Reshaping a minibinder against a bacterial GNAT family N-acetyltransferase

The surface that the binder covered on this bacterial GNAT family N-acetyltransferase combined an exposed strand edge, a hydrophobic patch beside it, and surrounding loops and helices bearing charged side chains. The 67-residue minibinder paired its first strand with that edge and laid its first helix across the patch.

Target sequence: MFTLRPLTETDSIEQLTALLHRAYAGLAAMGLRYTAVDQSAAVTRRRIADGLCLLAWREDALVGTITVHHPKPASSCPQFRQPDGAVLMQFGVDPVWRGYGLGSQLMDAAEDWARRQGYRRIRLDTAEPAAHLVARYAKRG

Starting binder: MLTKEQAFDLLAFIINSKADDEEDRKAAKKVIKEILRAIEKSKNGSDIEIIFFFRNSGDGRSTVIKS

This is the structural model for those sequences.
């Protein structure tokens, strides 16, 4: 079973960055271009600086994460400036633990946070390679 | 076809990616709508709407995807 808690100052950003790399590695293994970025710890640190970052643990292993921000007035994207919604910045599940409901638990917690902030929406941009990935994922069952 | 668990696993996998041409965007919109439908059917009284969109390259505009 998974334990969800907010990130604290004593948590390792490097460990979190490694989890994100594992979560995104499947795109590269599928040979898809425009894969998720191999982001540095510095980029990770900036992405978790505003809002809520939850970590999911199985015993001592970090196995999942979700980060939602308040709307970003400085964003070049008008959708992310809308005041009625939080912005989903990062959402990762260790591939070893896919299919165990961790993604749902993380999203439920993010929705609870957004609701408490007074938001009615969670926004995210998404894209390539969504169509290719879903077709492959659905075939595998 | 997508289960709730498959939908969230895929969502967790693909955020912040981009589509770069119209045919890829059209195909992606169809798939994303199926993800949204799976999420909506499994919601347990949640009133939070999840909004997917593509950023249009070059001018900052976006195209919103709805179920």
């Amino acid at each position: 079973m998974f334990t969800l808690r907010p990130l604290t100052e004593t948590d390792s950003i490097e460990q979190l960055t490694a989890l994100l790399h594992r979560a995104y590695a499947g795109l590269a293994a599928m040979g898809l271009r425009y894969t998720a970025v191999d982001q540095s710890a510095a980029v990770t640190r900036r992405r978790i600086a505003d809002g809520l970052c939850l970590l999911a643990w199985r015993e001592d292993a970090l196995v999942g994460t979700i980060t939602v921000h308040h709307p970003k007035p400085a964003s070049s994207c008008p959708q992310f400036r809308q005041p009625d919604g939080a912005v989903l910045m990062q959402f990762g599940v260790d591939p070893v633990w896919r299919g165990y409901g961790l993604g749902s638990q993380l999203m439920d917690a993010a929705e609870d946070w957004a609701r408490r902030q007074g938001y009615r929406r969670i926004r995210l941009d998404t894209a390539e390679p969504a169509a290719h990935l879903v077709a492959r994922y659905a075939k595998r069952g | 076809m997508l289960t709730k668990e498959q939908a969230f696993d895929l969502l967790a996998f693909i955020i912040n990616s981009k589509a770069d041409d119209e045919e890829d965007r059209k195909a992606a919109k169809k798939v994303i709508k199926e993800i949204l439908r799976a999420i909506e059917k499994s919601k347990n009284g949640s009133d939070i709407e999840i909004i997917f969109f593509f950023r249009n390259s070059g001018d900052g505009r976006s195209t919103v995807i709805k179920s």

All structures and outcomes here were computed predictions about the interface, not measurements. Residues belong to the binder unless marked as the target's.

1. The mutant bearing S17->N, E49->A and F53->H was predicted to underperform the starting design. It could not be placed reliably, so its contacts were unknown. Removing the salt bridge from E49 to target R121 and the fit of F53 against target C77, Q79 and F80 may have contributed.

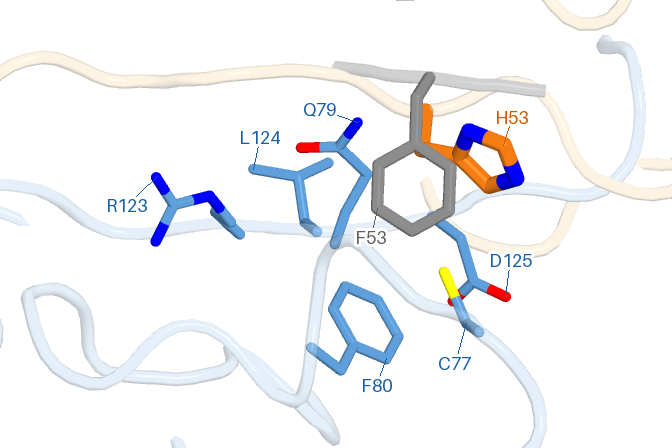
F53->H near target C77, Q79 and F80, with the old side chain gray, the new one orange and target residues blue. Here and below, any dashes link polar atoms that lie close in one sampled model; some don't hold up in repeat predictions, and the text doesn't count them.

2. With I14->M, I15->N and S57->K swapped in, the binder ended up with stronger predicted binding. I15 had rested against target L88, Q90, F91 and L124; N15 hydrogen-bonded to the backbone of target Q90, F91 and D125, suggesting that this seemingly greasy site suited an amide. The M14 backbone bonded to target T126, while position 57 still made no lasting contact. This became the best design so far.

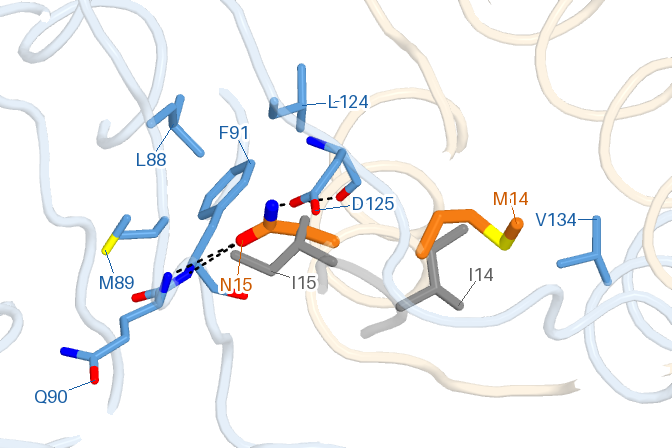
I15->N and I14->M near target Q90, F91, L124 and D125.

3. Modeled next were F13->E and K18->V, which appeared to enhance binding greatly. F13 had touched target L27 and L133. In a shifted pose, E13 formed a salt bridge with target R98 and hydrogen bonds to the backbone of target A25, G26 and L27, a natural setting for a carboxylate. V18 lay along target A127 to P129, and its backbone bond moved from target R33 to T35. Both replacements were carried forward.

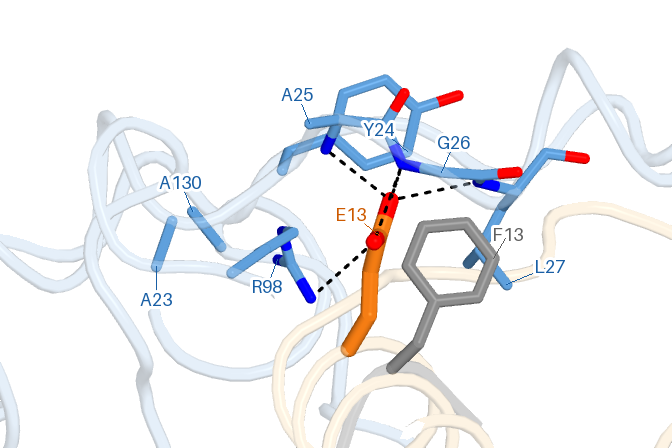
F13->E near target A25, G26, L27 and R98.

4. The mutant carrying F8->Y and D24->E fell far below the best design so far in predicted binding. Y8 met target G103, S104 and M107 just as F8 had, while position 24 moved from target R33 to P129. The added hydroxyl may have been awkward to bury, but the contacts gave no clear explanation.

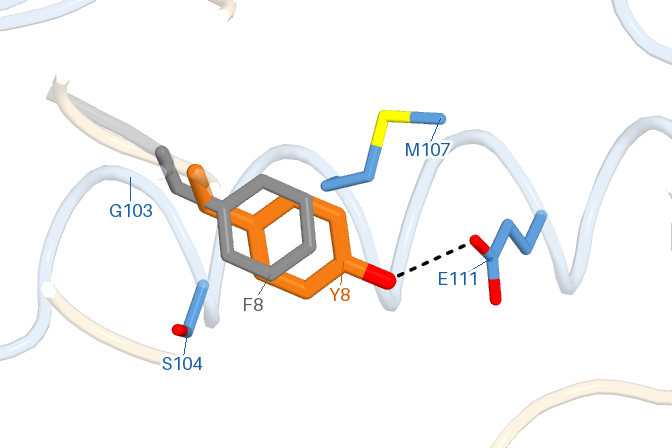
F8->Y near target G103, S104 and M107.

5. Introducing F8->Y, L11->D and F54->Y left a much weaker predicted binder. No dependable binding arrangement emerged. L11 had leaned on target L124, so burying a charge there was a plausible cause, although neither tyrosine could be ruled out.

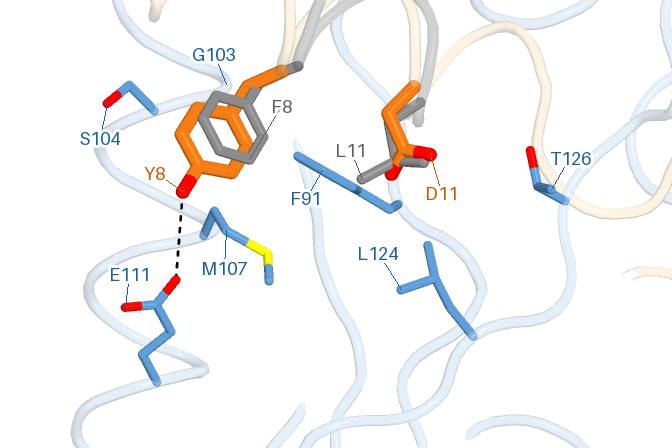
F8->Y and L11->D near target F91, M107 and L124.

6. When L11->V, A12->V and S46->N were modeled, they appeared to impair binding severely. Position 11 left target L124 for F91, V12 reached target G92, and the pose shifted. Branched valines may have fitted this helix face poorly, despite hydrogen bonds from N46 to target E111 and R115.

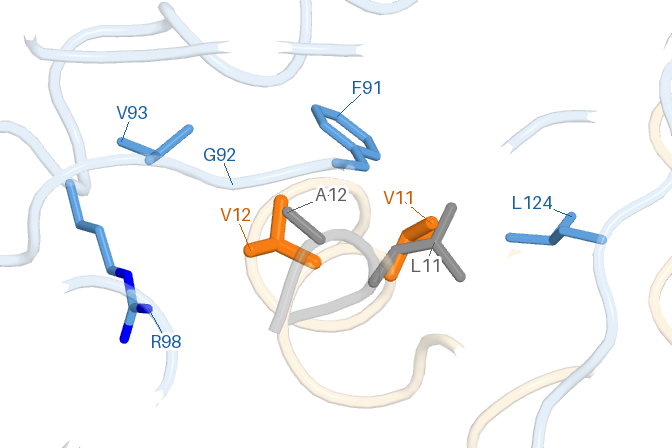
A12->V and L11->V near target F91, G92 and L124.

7. The binder bearing A28->V, F54->Y and S62->G was predicted to underperform the best design so far. Position 28 lost target Y34, and position 62, stripped of its side chain, lost target Q79. Y54 stayed against target T126, its hydroxyl finding no evident partner to offset those losses.

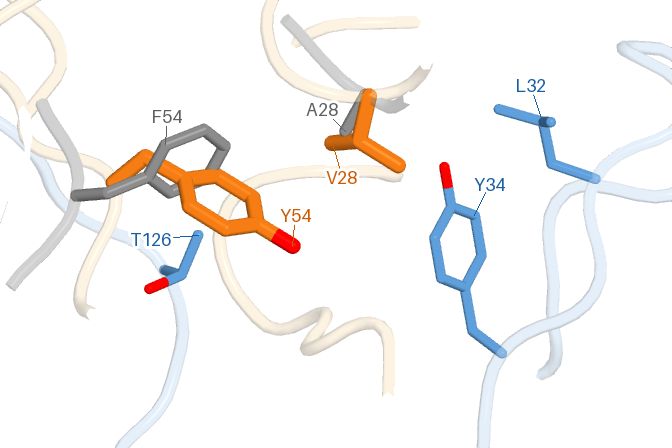
A28->V and F54->Y near target L32, Y34 and T126.

8. Swapping in F8->Q, L11->T and N15->L made predicted binding far weaker. Leucine, lacking an amide, gave up the hydrogen bonds of N15 and only grazed the target in a shifted pose. Q8 kept only target S104, and T11 traded target L124 for F91. Polar and nonpolar groups had probably each landed where the other was favored.

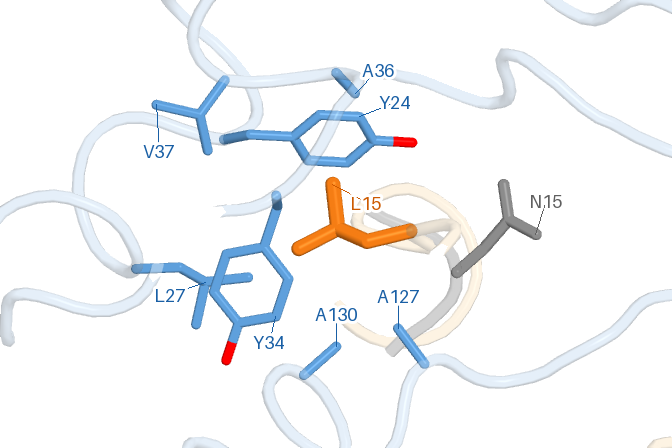
N15->L near target Y24, Y34 and A127, with the old binder laid onto the new pose.

9. Modeling L11->I, A19->F and F53->H suggested a large loss of binding. H53 retained the strand pairing but lost target C77 and F80, perhaps because its ring was smaller and more polar. I11 added target F91, and F19 spread beyond target Y34 to L27, L32 and T126, so broader contact alone was not enough.

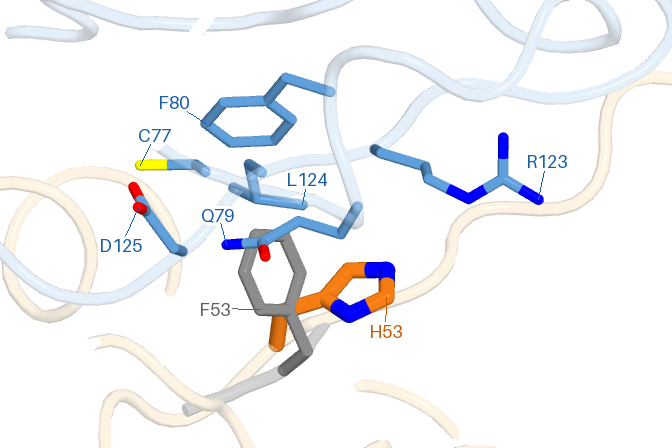
F53->H near target C77, Q79, F80 and R123.

10. The mutant with N15->H, D24->N and R55->H was predicted to trail the best design so far by a wide margin. In a shifted pose, the bulkier H15 still bonded to the backbone of target D125, but no longer to Q90 or F91. H55 exchanged salt bridges with target D125 and E128 for a hydrogen bond to D125, and N24 left target R33. Any of these losses could have mattered.

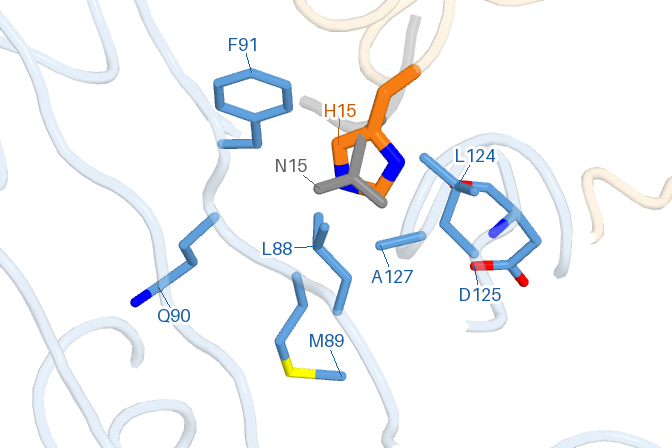
N15->H near target Q90, F91 and D125.

11. With S46->G, I48->T and R55->K in place, the binder ended up far weaker in the prediction. G46 lost the hydrogen bond to target E111, the smaller T48 no longer reached target E111 or R115, and the pose moved. K55 kept the salt bridge to target D125 but not E128, suggesting that arginine's broad tip spanned the two better.

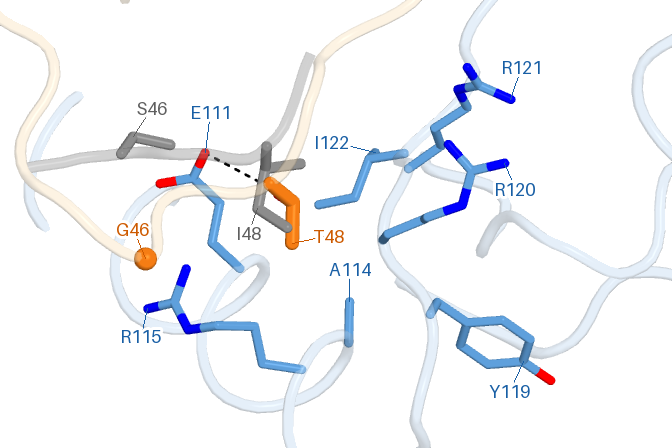
I48->T and S46->G near target E111, R115 and I122.

12. The next model held R25->M and I50->L, which appeared to impair binding greatly. Position 25 made no stable target contact in either form, while position 50 moved from target M107 to I122. Side-chain shape may have mattered, but this small change did not readily explain so large a drop.

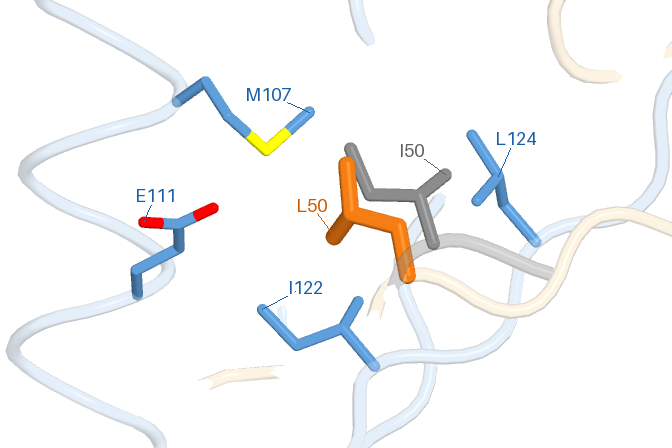
I50->L near target M107 and I122.

13. The binder bearing N16->G, D24->E and A27->I was predicted to outperform the best design so far. N16 had bonded to the backbone of target L20 and A23; G16 instead paired its own backbone with that of target T35. The longer E24 formed a salt bridge with target R33 and joined I27 against target L32, plausibly securing that loop. All three were kept. D24->E had also appeared in mutant 4, so either F8->Y caused that setback or E24 needed these companions.

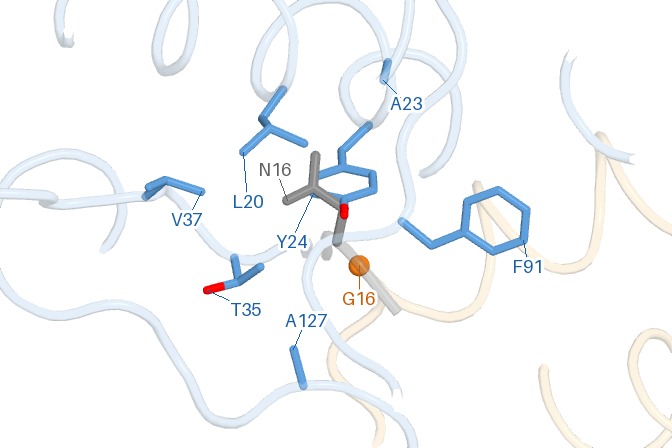
N16->G near target L20, A23, T35 and V37.

14. Putting in L10->M, A19->V and F53->Y gave a much weaker predicted binder. Y53 hydrogen-bonded to target R123 but lost C77 and F80, as histidine had, suggesting a preference for a wholly nonpolar ring. New contacts from M10 to target M30 and from V19 to target Y34 did not rescue the mutant.

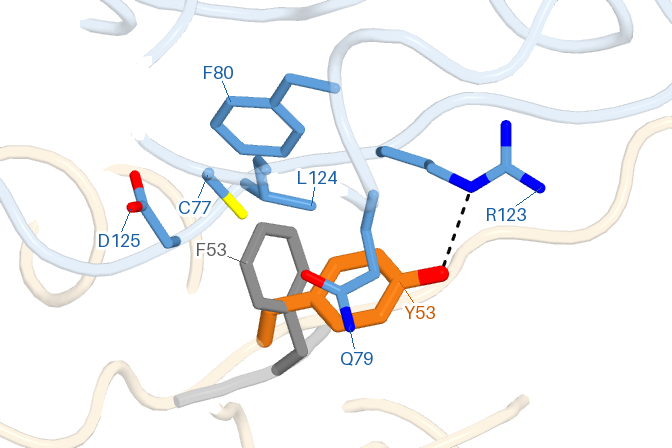
F53->Y near target C77, F80 and R123.

15. Modeled together, K4->H, S17->V and V64->H appeared to reduce binding sharply. H4 gained a hydrogen bond to target S104, V17 added target T126, and position 64 lost a faint contact with target Q79. E24 slipped off target L32, but the contacts left the size of the drop unexplained.

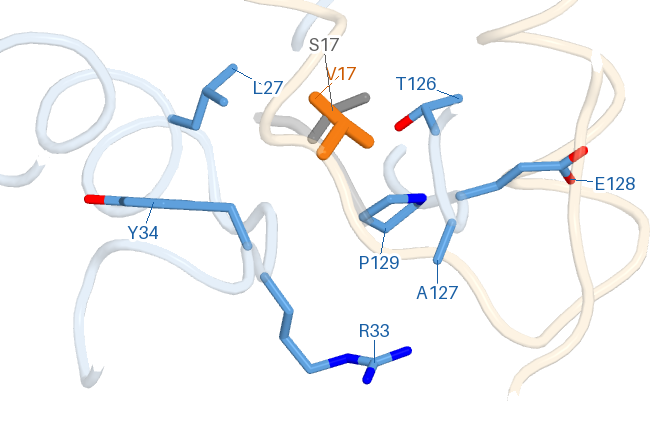
S17->V near target L27, T126 and A127.

16. The mutant bearing F8->V and E49->S was predicted to fall far short of the best design so far. V8 touched target F91 but lost S104. S49 preserved the strand pairing, yet offered target R121 a hydrogen bond in place of a salt bridge. Reduced hydrophobic bulk and lost charge pairing were both plausible causes.

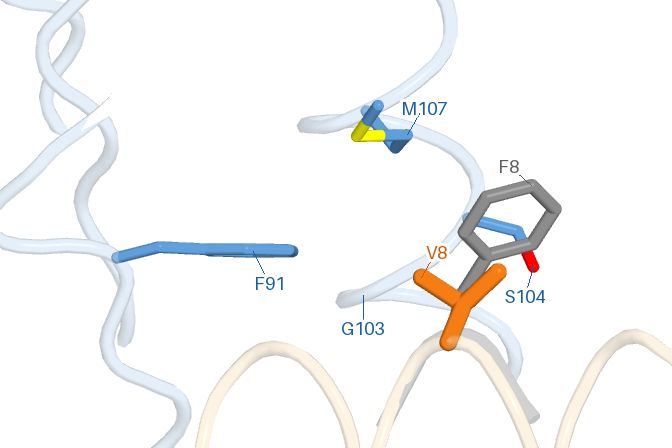
F8->V near target F91, G103, S104 and M107.

The best design overall was mutant 13, predicted to bind far better than the start, with a confidently modeled interface. It carried F13->E, I14->M, I15->N, N16->G, K18->V, D24->E, A27->I and S57->K.

Final binder: MLTKEQAFDLLAEMNGSVADDEEERKIAKKVIKEILRAIEKSKNGSDIEIIFFFRNKGDGRSTVIKS

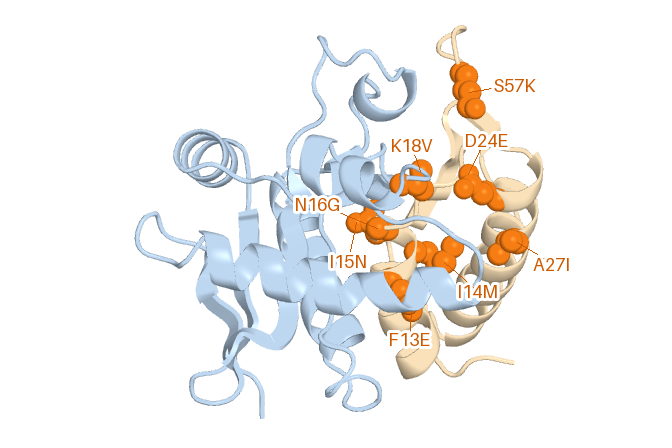
The whole final complex, with the target pale blue, the binder pale orange and side chains that differ from the start as orange spheres.

Because replacements always came in groups, preferences at single positions remained inferences. On the first helix, the predictions favored nonpolar F8, L11 and a small A12 against target M107, L124 and F91. Beside them, they favored an acid at 13 for target R98 and an asparagine at 15 for the target backbone. Along target L32 to T35, they favored glycine at 16, nonpolar side chains at 14, 18 and 27, and glutamate at 24.

In and beside the pairing strand, the predictions favored isoleucines at 48 and 50, an acid at 49 for target R121, phenylalanine at 53 for target C77 and F80, and arginine at 55 for target D125 and E128. They argued against smaller or more polar residues at 8, 11, 48 and 53, against leucine or histidine at 15, and against giving up the strand's salt bridges.